Nanobody design against a Geodermatophilus obscurus BON domain-containing protein

The target is a BON domain-containing protein from Geodermatophilus obscurus: MSEMSTDRSPELGQYEIRLEGRLHSRWAAWFDGMSLTNESDGTTVLSGPVVDQAALHGLLQKVRDAGLPLISVAQVDPPRPMCPAPSLADPSTHTGRST

The starting nanobody, numbered sequentially along its chain, is: EVQLVESGGGLVQPGGSLRLSCTTSTSMSNVWTAGWYRQAPGKQRELVASIISDGSTKYADSMKGRFTISRDNARNTVFLEMNNLTTEDTAVYYCNAFVQGTPHYYQSYWGQGTQVTVSS

All structures and outcomes below are computed predictions, plausible but not confirmed by measurement.

The first candidate puts leucine in place of Phe98 in the binder's CDR3 and is expected to be a stronger binder than the starting design. Phenylalanine lies against target Leu60, Leu70, Ser72 and Val73, while leucine keeps only Leu70. Elsewhere, binder Trp32 and Ile52 reach target Gln61, and target Arg64 gains a backbone hydrogen bond with binder Ser56 while losing its bond to binder Ser50. The smaller side chain may let the surfaces settle together differently. This becomes the baseline.

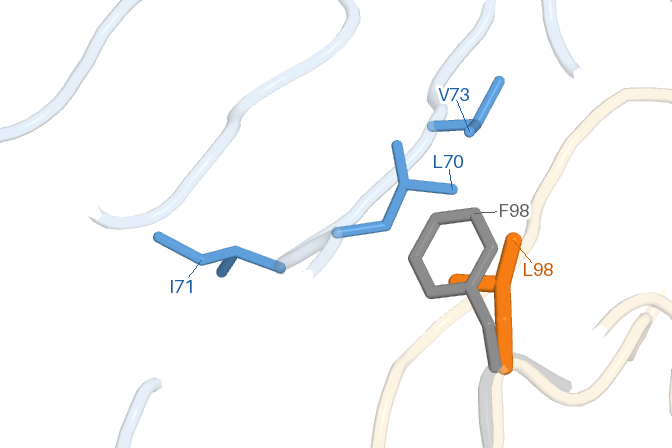
Leucine (orange) in place of Phe98 (gray), with target Leu70, Ile71 and Val73 (blue) and the old binder laid onto the new pose. These views use one predicted model apiece and draw its polar contacts as dashes; a bond that most other predictions lack is treated as absent in the text.

With phenylalanine in place of Trp32 in CDR1, predicted binding is about the same. The smaller ring still covers target His57 and Leu60 but misses Gln61, and binder Ser50 regains its hydrogen bond to target Arg64. Either aromatic seems adequate here, and the baseline keeps tryptophan.

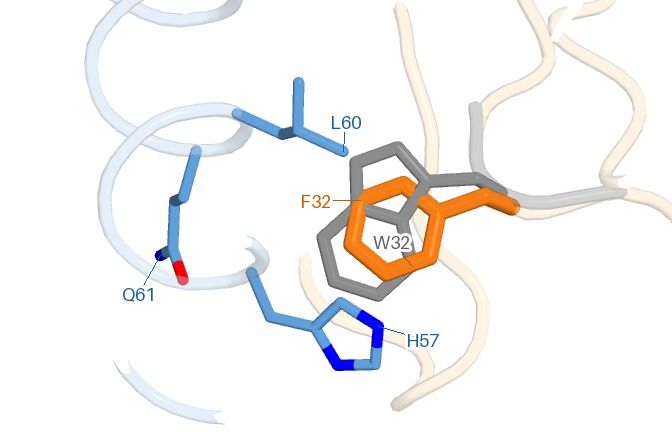
Phenylalanine in place of Trp32, with target His57, Leu60 and Gln61.

Valine in place of Tyr106 in CDR3 is expected to give a much weaker binder. Tyrosine rests on target Leu56, Leu60 and Val73, hydrogen-bonds to His57 and pairs backbones with Val73. With valine, the binder cannot be placed reliably. A short side chain probably cannot span this hydrophobic patch, so tyrosine stays.

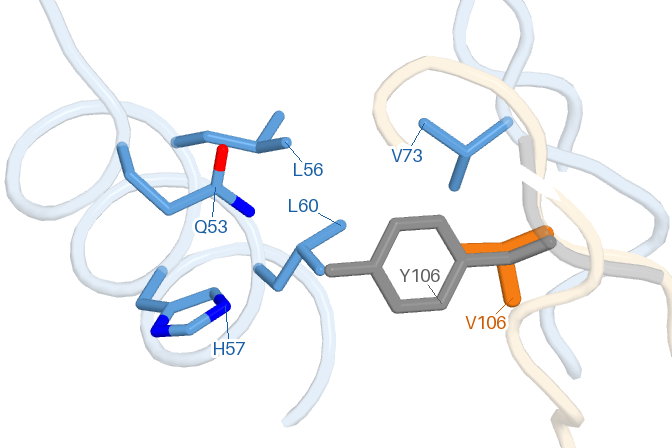
Valine in place of Tyr106, laid onto the earlier pose, with target Leu56, His57, Leu60 and Val73.

A candidate with two CDR3 swaps, tyrosine in place of His104 and glutamate in place of Gln107, is expected to be a weaker binder. Position 104 keeps its packing and backbone bond with target Gln75 but loses the hydrogen bond to target Tyr15. Glutamate only grazes target Ile71 and Ser72, where glutamine bonds to the Ile71 backbone. Binder Ile52 also leaves target Gln61. This comparison cannot separate the swaps, and neither is kept.

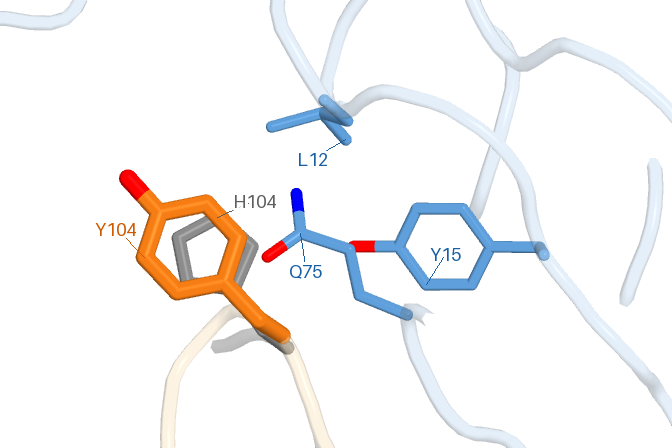
Tyrosine in place of His104, with target Leu12, Tyr15 and Gln75.

Combining alanine in place of Ser56 in CDR2 with leucine in place of Tyr105 in CDR3 is expected to make a much weaker binder. Alanine retains the backbone hydrogen bond with target Arg64 but has no hydroxyl for serine's other bond. Leucine, like tyrosine, touches target Ala74. Binder Trp32 loses target Gln61, and binder Ser108 loses a hydrogen bond to the target's Ile71 backbone. Either swap could be responsible, and both are dropped.

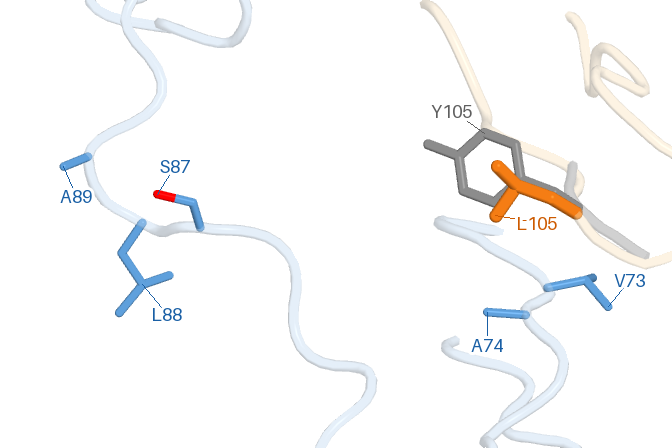
Leucine in place of Tyr105, with target Val73, Ala74 and Leu88.

With valine in place of Ser108 in CDR3, the nanobody is expected to be a much weaker binder. Serine sits against target Ile71, pairs backbones with it, and bonds through its hydroxyl to the backbone of Leu70 and Ile71. Valine yields no dependable bound structure. Its branched bulk or the missing hydroxyl could be the cause, and the baseline stands.

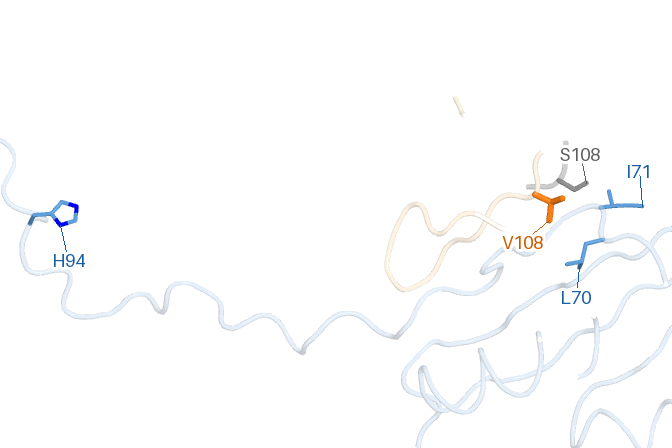
Valine in place of Ser108, with target Leu70, Ile71 and His94.

Tyrosine in place of His104, now alone, is expected to produce a weaker binder. The contacts with target Gln75 again survive while the bond to target Tyr15 disappears, and binder Ser56 loses a hydrogen bond to target Arg64. The swap is therefore unfavorable even without glutamate at 107. Histidine stays, its ring nitrogen apparently better placed for Tyr15 than a more distant phenolic hydroxyl.

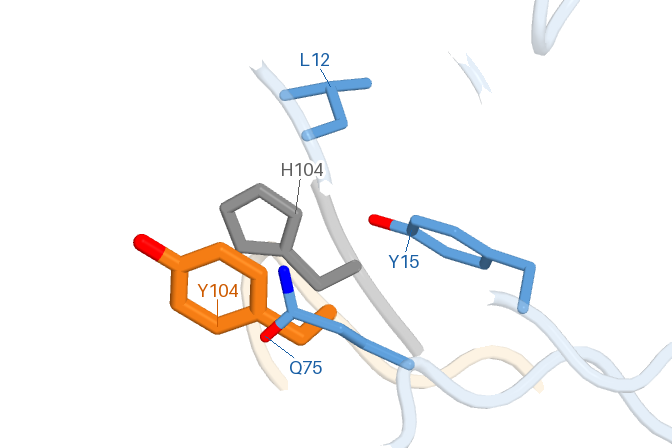
Tyrosine in place of His104 as a single swap, with target Leu12, Tyr15 and Gln75.

The candidate with glycine in place of Ser108 is expected to be a stronger binder. Serine's packing and hydroxyl bonds vanish, leaving only the backbone pairing with target Ile71. Since glycine also lacks a hydroxyl, valine's problem looks more like bulk: the two backbones may need to approach closely here. Glycine joins Leu98 in the baseline.

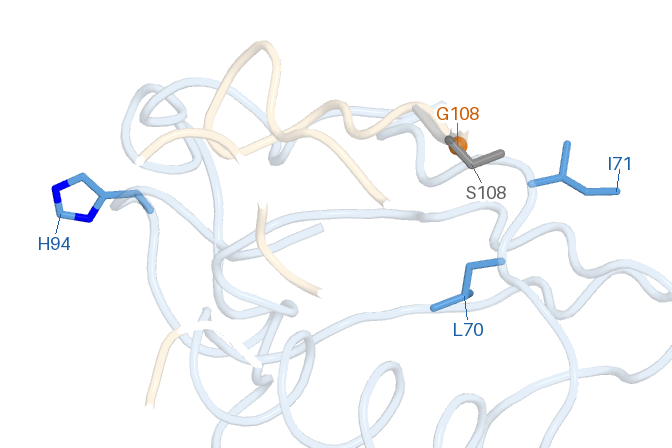
Glycine in place of Ser108, with target Leu70, Ile71 and His94.

On this new baseline, phenylalanine in place of Trp32 is expected to give neither a stronger nor a weaker binder. It again keeps target His57 and Leu60 and gives up Gln61, suggesting that this extra reach adds little. Tryptophan remains.

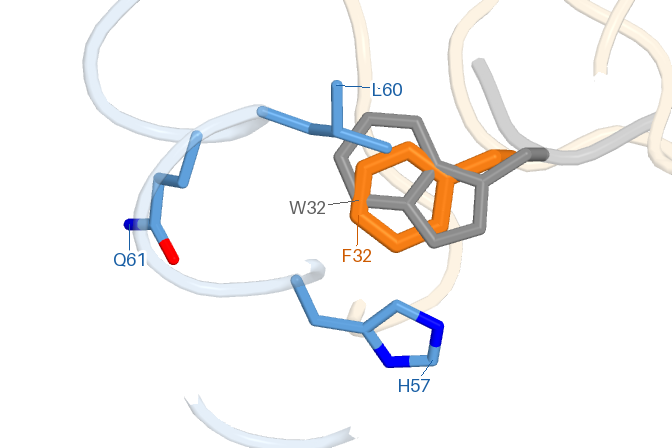
Phenylalanine in place of Trp32, beside target His57, Leu60 and Gln61.

Putting valine in place of Ser50 in CDR2 is expected to make a much weaker binder. In the current baseline, serine both touches and hydrogen-bonds to target Arg64, whereas valine only touches it. Binder Trp32 also loses target Gln61. A small polar side chain likely suits the charged arginine better than a branched hydrocarbon, and serine is retained.

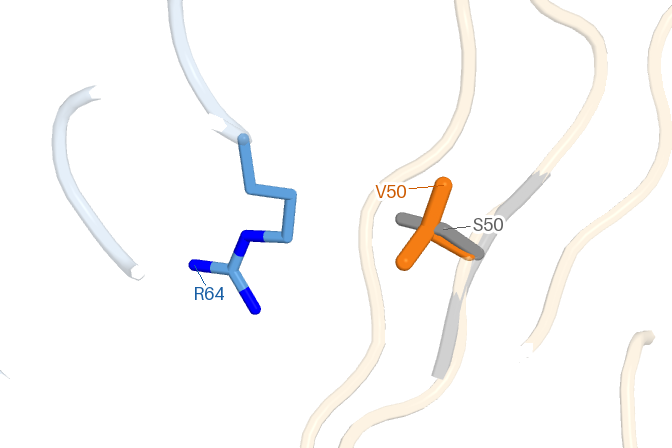
Valine in place of Ser50, with target Arg64 and the old binder laid onto the new pose.

With tyrosine in place of Ser56 and glutamine in place of Tyr106, a much weaker binder is expected. In the baseline, Ser56 bonds to target Arg64, while Tyr106 covers target Leu56, Leu60 and Val73 and hydrogen-bonds to Gln53 and His57. The candidate has no trustworthy placement to compare. Losing the ring at 106 is a plausible cause, given the valine result there, but the swap at 56 may contribute. Neither is adopted.

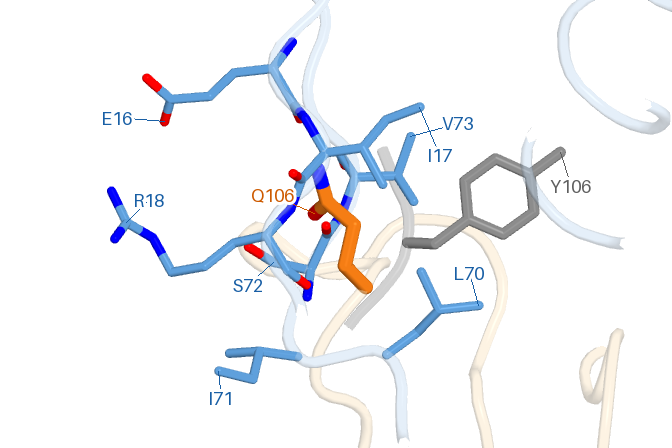
Glutamine in place of Tyr106, laid onto the earlier pose, with target residues including Leu70, Ile71, Ser72 and Val73.

Restoring phenylalanine in place of Leu98 is expected to give a much weaker binder. The ring reaches target Leu60 and Val73 as well as leucine's partner, Leu70, but binder Ile52 parts from target Gln61. This mirrors the first candidate and suggests that extra local packing can compromise the wider fit. Leucine stays.

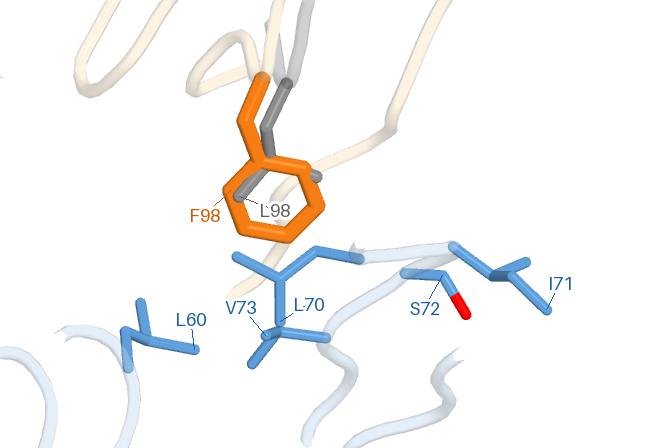
Phenylalanine in place of Leu98, with target Leu60, Leu70 and Val73.

A nanobody with threonine in place of Tyr106 is expected to be a much weaker binder. Where tyrosine bridges target Leu56, Leu60 and Val73, threonine leaves the binding arrangement uncertain. A hydroxyl on a short side chain apparently cannot stand in for the ring, and the swap is discarded.

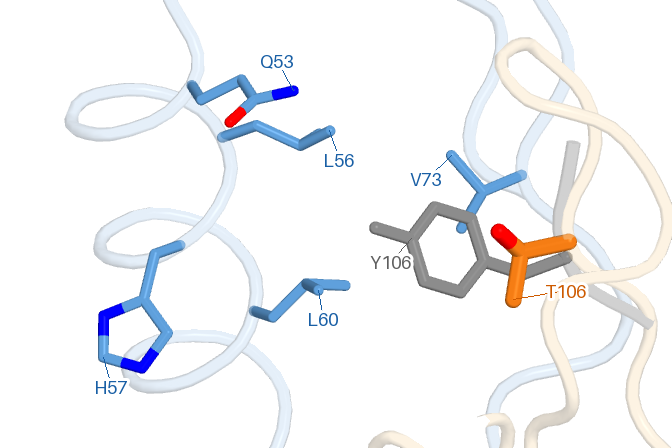
Threonine in place of Tyr106, laid onto the earlier pose, with target Leu56, His57, Leu60 and Val73.

Pairing valine in place of Ser50 with leucine in place of Ile51, both in CDR2, is expected to yield a much weaker binder. Valine again lies against target Arg64 without serine's hydrogen bond. Isoleucine only brushes that arginine, and leucine makes no lasting contact with the target. Valine alone carries a large predicted penalty on this baseline, so it could account for the result, while the effect of leucine remains unclear. Neither swap is carried forward.

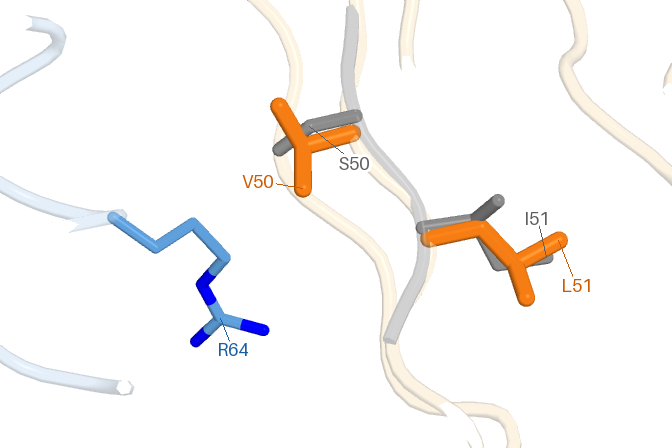
Valine in place of Ser50 and leucine in place of Ile51, with target Arg64.

Together, asparagine in place of Ser56 in CDR2 and leucine in place of Gly101 in CDR3 are expected to make a stronger binder. Asparagine keeps a hydrogen bond to target Arg64 and adds a backbone one, although binder Trp32 loses target Gln61. Neither residue at 101 touches the target consistently. The gain could come from the Arg64 bonding or from an effect of leucine on loop shape, so neither swap can be credited alone. Both enter the baseline.

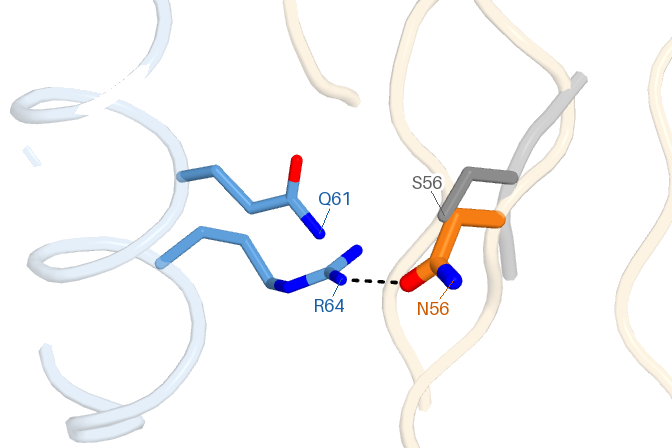
Asparagine in place of Ser56, with target Gln61 and Arg64.

Phenylalanine in place of Tyr106 is expected to leave binding essentially unchanged. It loses target Leu56 but preserves the packing against Leu60 and Val73 and the backbone pairing with Val73. Tyrosine's hydroxyl makes no hydrogen bond to the target in this baseline, which supports the ring being the important part. Tyrosine is kept.

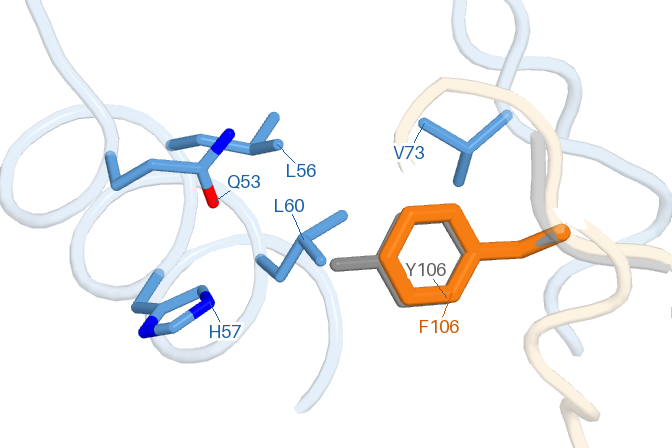
Phenylalanine in place of Tyr106, with target Leu56, His57, Leu60 and Val73.

The best design overall carries Asn56, Leu98, Leu101 and Gly108. It has a confidently modelled interface and is expected to be a much stronger binder than the starting nanobody: EVQLVESGGGLVQPGGSLRLSCTTSTSMSNVWTAGWYRQAPGKQRELVASIISDGNTKYADSMKGRFTISRDNARNTVFLEMNNLTTEDTAVYYCNALVQLTPHYYQGYWGQGTQVTVSS

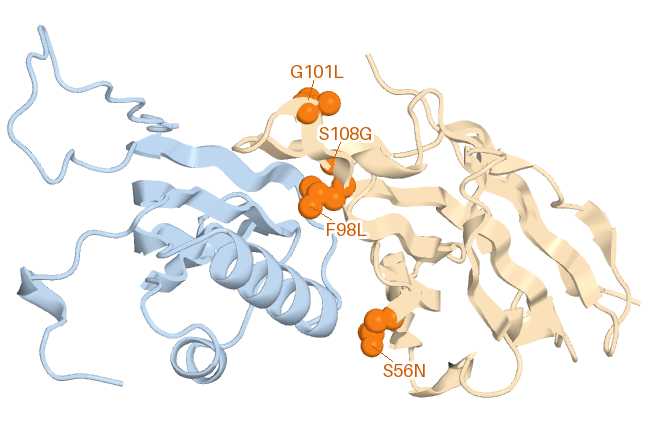
The final complex, with the target in pale blue, the binder in pale orange and side chains that differ from the start as orange spheres.

Against this target, the predictions favor a CDR3 that pairs backbones with target Ile71, Val73 and Gln75 through binder positions 108, 106 and 104. They favor glycine at 108, an aromatic ring at 106 over target Leu60 and Val73, and histidine at 104 to bond with target Tyr15. Leucine is preferred at binder position 98, while tryptophan or phenylalanine serves at 32 against target His57 and Leu60. Around target Arg64, they favor compact polar CDR2 residues: serine at 50 and asparagine at 56, the latter tried only alongside Leu101. Binder Tyr37 and Trp110 also rest on target Pro69, and binder Arg45 forms a salt bridge with target Glu20, though no swap tests these framework contacts. The choices to avoid are small or nonaromatic side chains at 106, valine at 50 or 108, phenylalanine at 98, tyrosine at 104, and the combination of alanine at 56 with leucine at 105.